Interviewer: The target is the ChrR Cupin-like domain-containing protein from Laceyella.

Target sequence: MNRIYLIRRNERDYIQVGSGVSMSYLRKEADEYSLVLKMEPGSRFPMHGHHGGEQIYVVNGRVKIGQFELNEGDYFFTPFNHTQTLETEEGCNLLVCSAKKVDSAHHFSQAETTA

Starting minibinder: MTKEEYKKKYKKHIEKGIKKIEKFAKERNLTVKEKELEGMPEYRFFFIFKPDDDDPDDPIAYALIDLRALEKGLELHVYIRLPDGGPVYRIEVN

Computed backbone of the complex, before any changes:
Amino acid sequence: MNRIYLIRRNERDYIQVGSGVSMSYLRKEADEYSLVLKMEPGSRFPMHGHHGGEQIYVVNGRVKIGQFELNEGDYFFTPFNHTQTLETEEGCNLLVCSAKKVDSAHHFSQAETTA
Amino acid sequence: MTKEEYKKKYKKHIEKGIKKIEKFAKERNLTVKEKELEGMPEYRFFFIFKPDDDDPDDPIAYALIDLRALEKGLELHVYIRLPDGGPVYRIEVN
Repeated sequence: MNRIYLIRRNERDYIQVGSGVSMSYLRKEADEYSLVLKMEPGSRFPMHGHHGGEQIYVVNGRVKIGQFELNEGDYFFTPFNHTQTLETEEGCNLLVCSAKKVDSAHHFSQAETTA
Repeated sequence: MTKEEYKKKYKKHIEKGIKKIEKFAKERNLTVKEKELEGMPEYRFFFIFKPDDDDPDDPIAYALIDLRALEKGLELHVYIRLPDGGPVYRIEVN
């Protein structure tokens, strides 16, 4: 459904996905999603890049993703077929959005259509 | 605690959790494969695939068992998540 909508911060519905970790979907379509991942202090969560990968933006707090330390305002991209460990000492809220799958193989097969 | 210590301490809960994941998959004609996690001994993580397709690069769902709940004296749940914005299933392990 293609409609304008607004979700206030206090209207978020969270679903627990692990100890101290919950998700609130902001957009949920067949080929895209956006969610807030809320991580309590001391929590950890495995995240696997799917589709075209996942875009991660630190709304507040701090999070370690694999070997990278991220602070408020930082952006991180988790590529397709890559599993990352998310860890936070002080807690965080992350905006996680799907990335559009790029079909690089079809670019390489472009020559076939001219033959 | 090490992964082996978790496995020994919570053997029955883990077995029941895996059976819930397998039942979920069987009811949907899907298969299950555990994904090893480095540095997260309290977690059991699983990929769920279409039949005869166990490509680790393209699972259609993830399943998670988070054993920290048991250390806190809480009920254990299995979380099954479809990453394309599909439903999240939270299944209690009794």

Every structure here, and every verdict on binding, is computed rather than measured.

Binder Y79 lies against the target's Q16, V17 and G18. Does Y79W damage binding?

Designer: It doesn't; predicted binding improves. W79 touches the same strand residues, while binder R81 leaves target M23. The larger ring may cover the strand better. Y79W enters the working design.

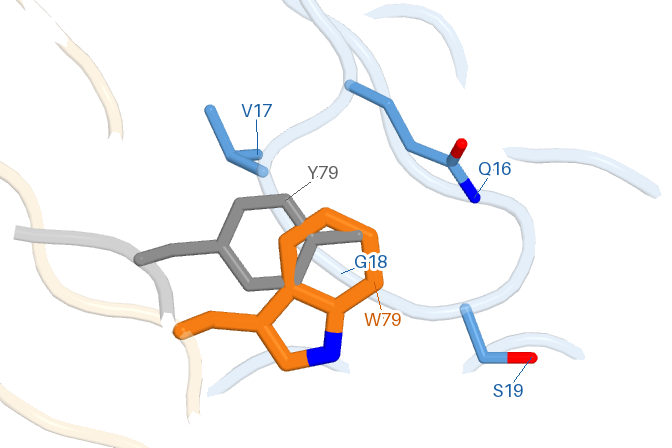
Y79W beside target Q16, V17, G18 and S19, with the old side chain gray, the new orange and target residues blue. Throughout, dashed lines are the polar contacts of just the one model drawn; the discussion ignores those that don't recur across predictions.

Interviewer: Binder F47 rests on target H48. Where does F47P stand relative to the working design?

Designer: Behind it, as predicted. P47 holds no steady contact, though binder K35 and D58 gain some. Proline removes the aromatic ring and probably distorts the binder's strand.

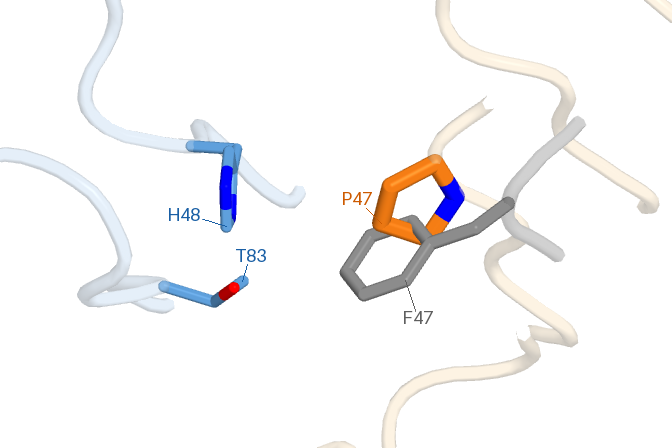
F47P near target H48 and T83.

Interviewer: Binder L64, on a strand, touches target F45 and P46. How does L64Q alter recognition?

Designer: Predicted recognition improves. Q64 keeps target P46 and hydrogen-bonds to the V17 backbone, while binder R81 gains a bond to the P46 backbone. Satisfying backbone groups, which leucine's side chain cannot do, probably helps. L64Q is kept.

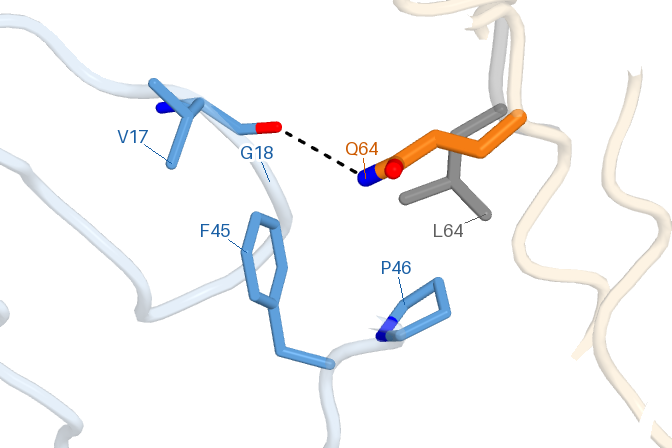
L64Q among target V17, G18, F45 and P46.

Interviewer: Binder loop residue M40 contacts target R44, F45, P46 and T85. Would M40L hurt binding?

Designer: No, it should actually help. L40 keeps those contacts and adds target E87, although binder G39 loses its backbone bond to R44. Leucine is less flexible and may fit more snugly. M40L joins the working design.

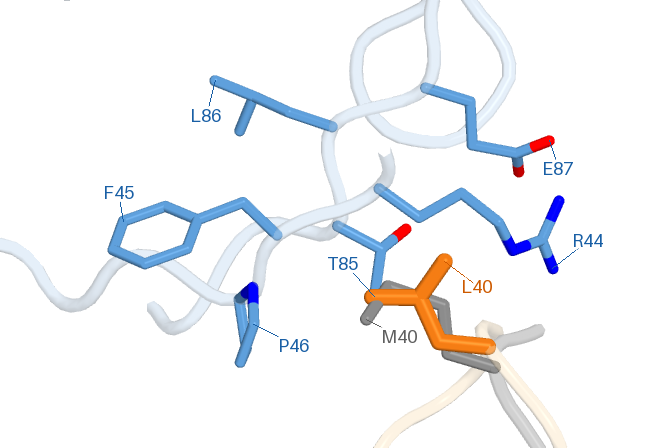
M40L with target R44, F45, P46, T85 and E87.

Interviewer: Binder D57 touches target F80, and its backbone bonds to H50 and N81. Is D57E damaging?

Designer: It isn't; computed binding is stable. E57 lies against target F80 and N81 without those hydrogen bonds, so packing may compensate. The working design keeps aspartate.

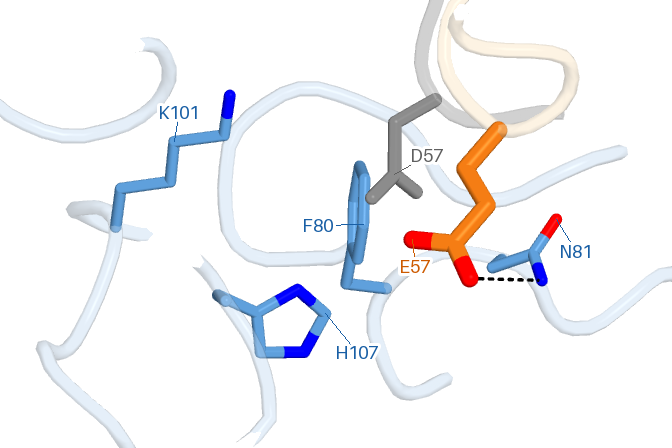
D57E near target F80, N81, K101 and H107.

Interviewer: Binder Y43 sits against target R44 and P46 and bonds to the R44 backbone. Where does Y43H stand?

Designer: Level with the working design in the predictions, so it isn't adopted. H43 keeps the packing but loses the bond, suggesting that bond is dispensable. Binder Q64 also trades its hydrogen bond for packing.

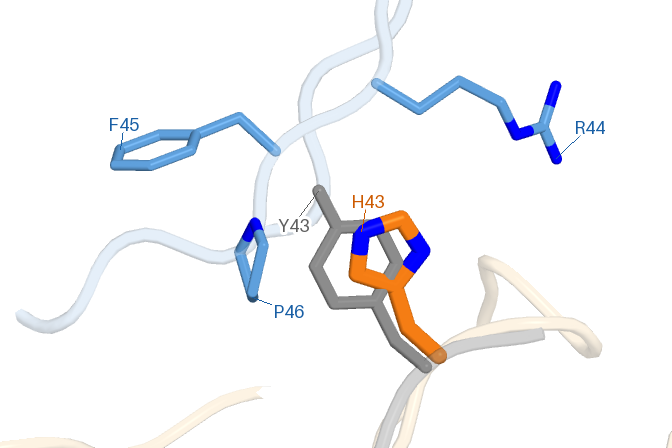
Y43H beside target R44, F45 and P46.

Interviewer: Binder P56 touches target N81, and its backbone bonds to H48. What does P56F do to recognition?

Designer: Modelled recognition is unchanged. F56 finds no lasting contact, so this loop position probably contributes little. Proline stays.

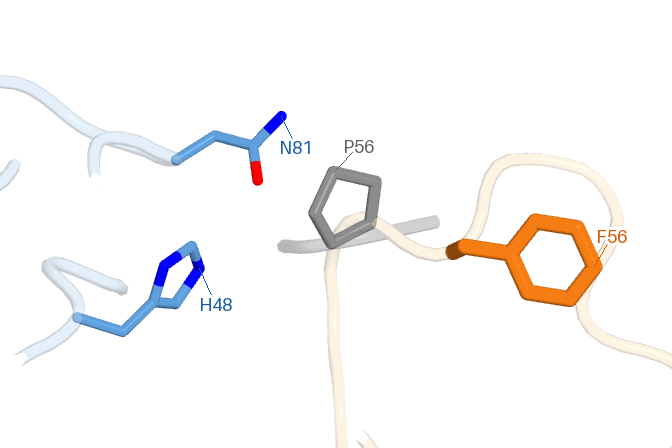
P56F near target H48 and N81.

Interviewer: Back to binder D57, with its contacts to target H50, F80 and N81. Would D57W hurt?

Designer: No, likely no real effect. W57 rests on target F80 and N81. Backbone bonds from binder positions 56 and 57 disappear, perhaps offset by new contacts from binder K35, D58 and P59. It isn't carried forward.

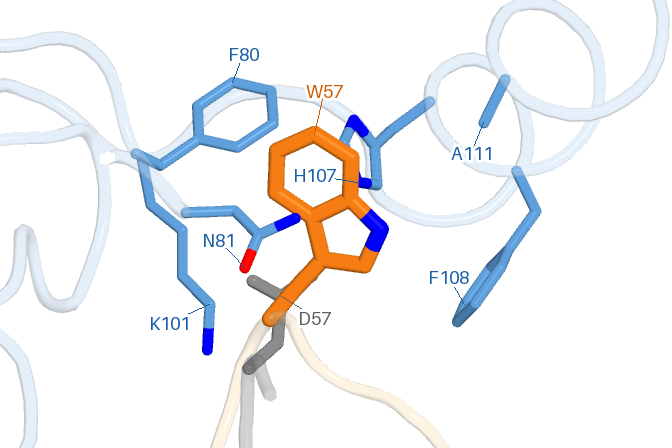
D57W with target F80, N81, K101, H107, F108 and A111.

Interviewer: Binder strand residue D66 only grazes target S19. Does D66T damage binding?

Designer: It does; predicted binding suffers badly, and the variant cannot be placed on the target with confidence. So slight a contact doesn't explain that. Aspartate might support the binder's own structure.

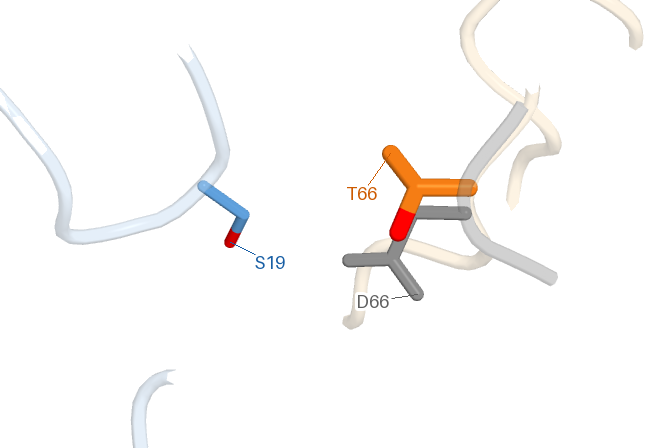
D66T near target S19, with the variant laid onto the earlier design's pose.

Interviewer: Binder R68, on a helix, bonds to the target's G42 backbone and lies against R44 despite their like charges. Where does R68K stand?

Designer: Behind the working design in predicted binding. K68 has no stable contact. Lysine keeps the charge but probably lacks the reach and flat, hydrogen-bonding tip of arginine.

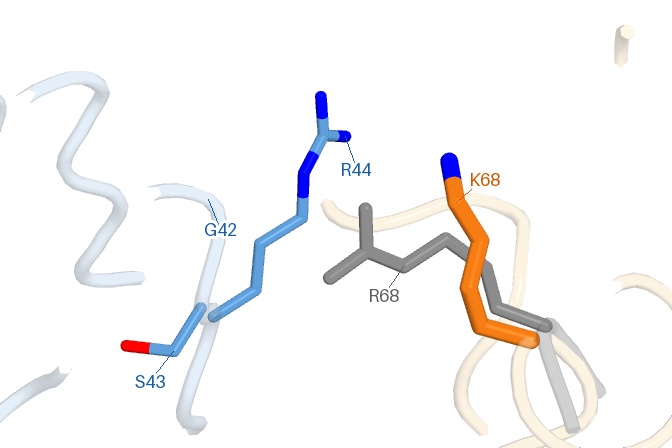
R68K beside target G42, S43 and R44.

Interviewer: Binder P56, again, meets target H48 and N81. How does P56H alter recognition?

Designer: No change is predicted. H56 makes no consistent contact, and binder D84 loses its bond to target H51. Proline's contacts again seem expendable, but the working design stands.

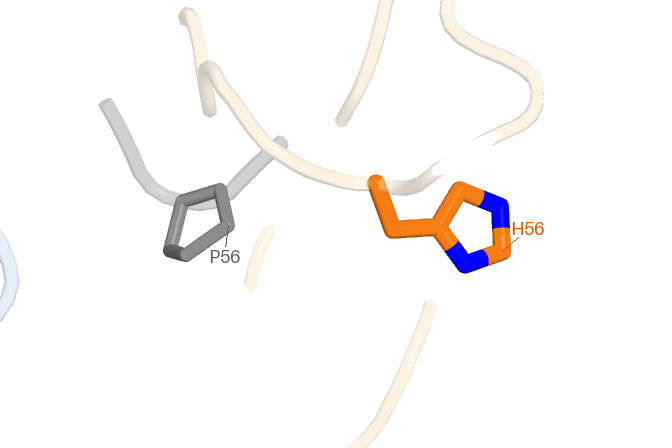
P56H, with the old binder laid onto the new pose and no target residue close enough to draw.

Interviewer: Binder loop residue D58 just brushes target H50. Would D58G hurt how the binder sticks?

Designer: No, little effect is expected. G58 only skims target N81, and binder F45 loses contact with target H48. This side chain seems peripheral. The mutation isn't kept.

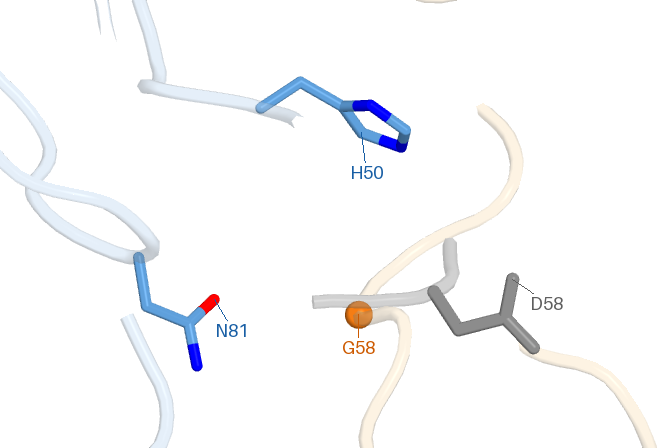
D58G near target H50 and N81.

Interviewer: Binder Q64 bonds to the target's V17 backbone. Does Q64Y damage binding?

Designer: It doesn't; predicted binding holds. Y64 preserves that bond and lies against target V17 and F45, while binder R81 swaps target F45 and P46 for M23. The shared hydrogen bond may explain why both residues serve. Glutamine remains.

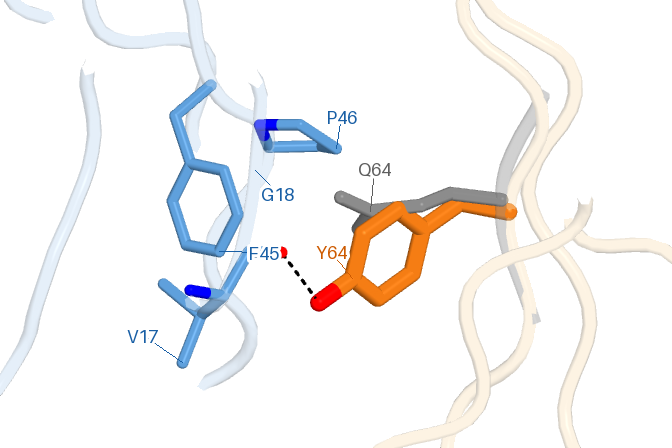
Q64Y among target V17, G18, F45 and P46.

Interviewer: Binder strand residue Y43 still contacts target R44 and P46. Where does Y43W stand?

Designer: Far behind the working design, by prediction. W43 touches target R44, F45 and P46 without the backbone bond, and binder L40 loses target F45. Histidine lost that bond harmlessly, so crowding by the bulkier ring is the likelier cause.

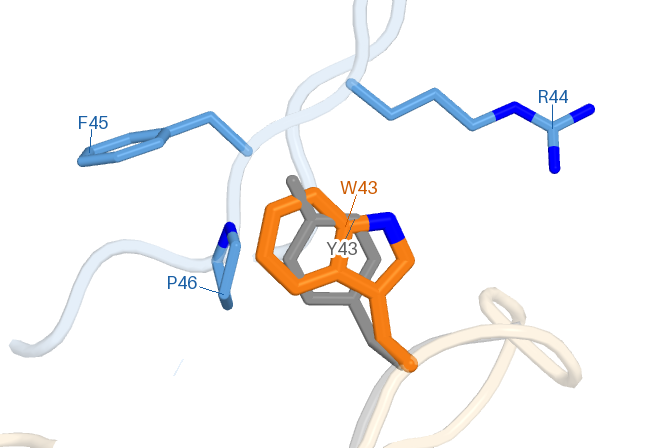
Y43W beside target R44, F45 and P46.

Interviewer: Binder G39 makes marginal contact with target T85. How does G39P alter recognition?

Designer: Predicted recognition worsens sharply, even though P39 now rests on T85. The contacts don't account for it. Proline may forbid a loop shape that glycine allows.

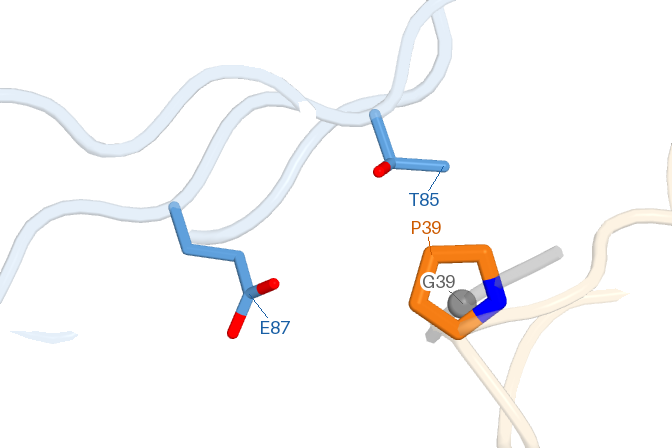
G39P near target T85 and E87.

Interviewer: Binder R81 touches target V17 and F45 and bonds to the P46 backbone. Would R81K hurt?

Designer: Yes, it's predicted to hurt. K81 contacts target V17 and M23, giving up F45 and the bond. The shorter lysine probably bridges these target strands less well.

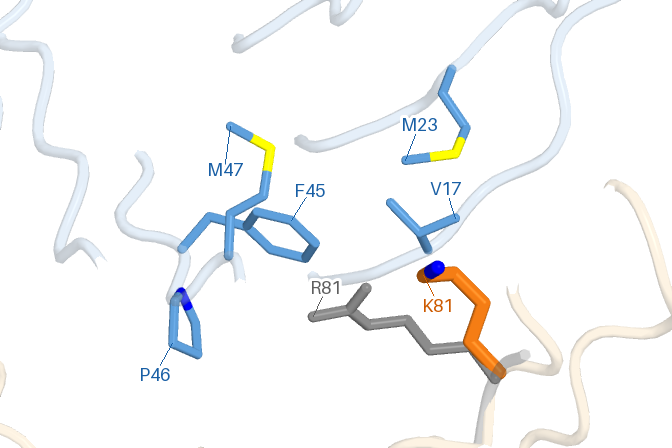
R81K with target V17, M23, F45, P46 and M47.

Interviewer: Binder P41 scarcely reaches target R44. Does P41K damage binding?

Designer: It does; computed binding suffers. K41 scarcely reaches R44 either, so contacts offer no explanation. A looser loop or added positive charge near the arginine could be responsible.

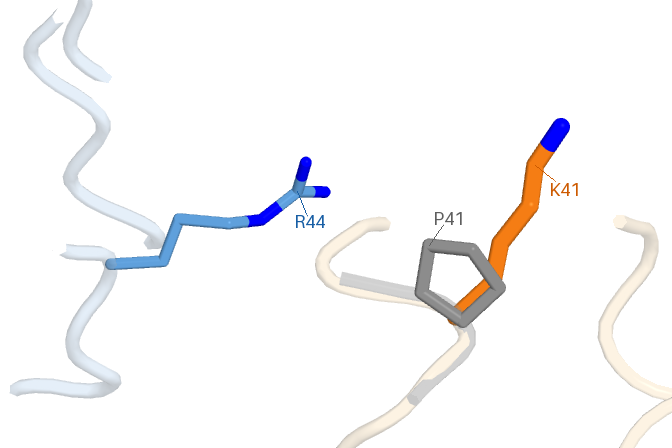
P41K near target R44.

Interviewer: Which design comes out best overall?

Designer: Y79W+L64Q+M40L, which is predicted to bind far better than the start, with a confidently modelled interface.

Final sequence: MTKEEYKKKYKKHIEKGIKKIEKFAKERNLTVKEKELEGLPEYRFFFIFKPDDDDPDDPIAYAQIDLRALEKGLELHVWIRLPDGGPVYRIEVN

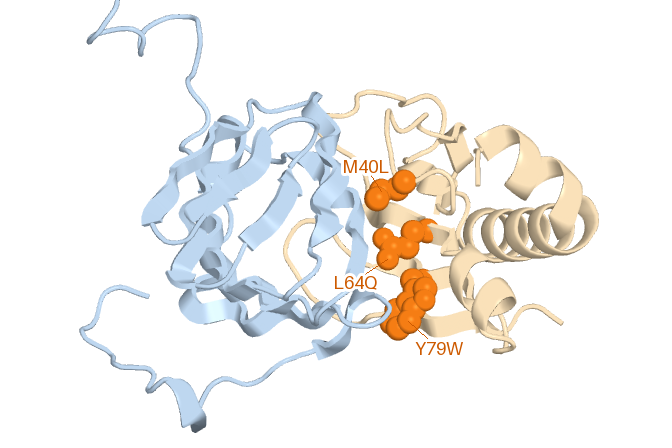
The final complex, target pale blue and binder pale orange, with side chains that differ from the start as orange spheres.

Interviewer: What does this target want from a binder?

Designer: The predictions favor covering two target stretches, I15 to G18 and G42 to H48, with close packing and hydrogen bonds to their backbones. Along the first, they favor tryptophan at binder position 79, and at 64 a side chain that can bond to target V17, either glutamine or tyrosine. Along the second, they favor binder leucine at 40, a moderate ring such as tyrosine or histidine at 43, phenylalanine at 47, and arginine at both 68 and 81.

Binder positions 56 to 58 tolerate the substitutions tried, without gain. The predictions argue against proline at 39 or 47, tryptophan at 43, lysine at 41, 68 or 81, and threonine at 66. Binder G39, P41 and D66 hardly meet the target, yet the replacement tried at each lowers predicted binding, so a residue with little contact is not necessarily free to change.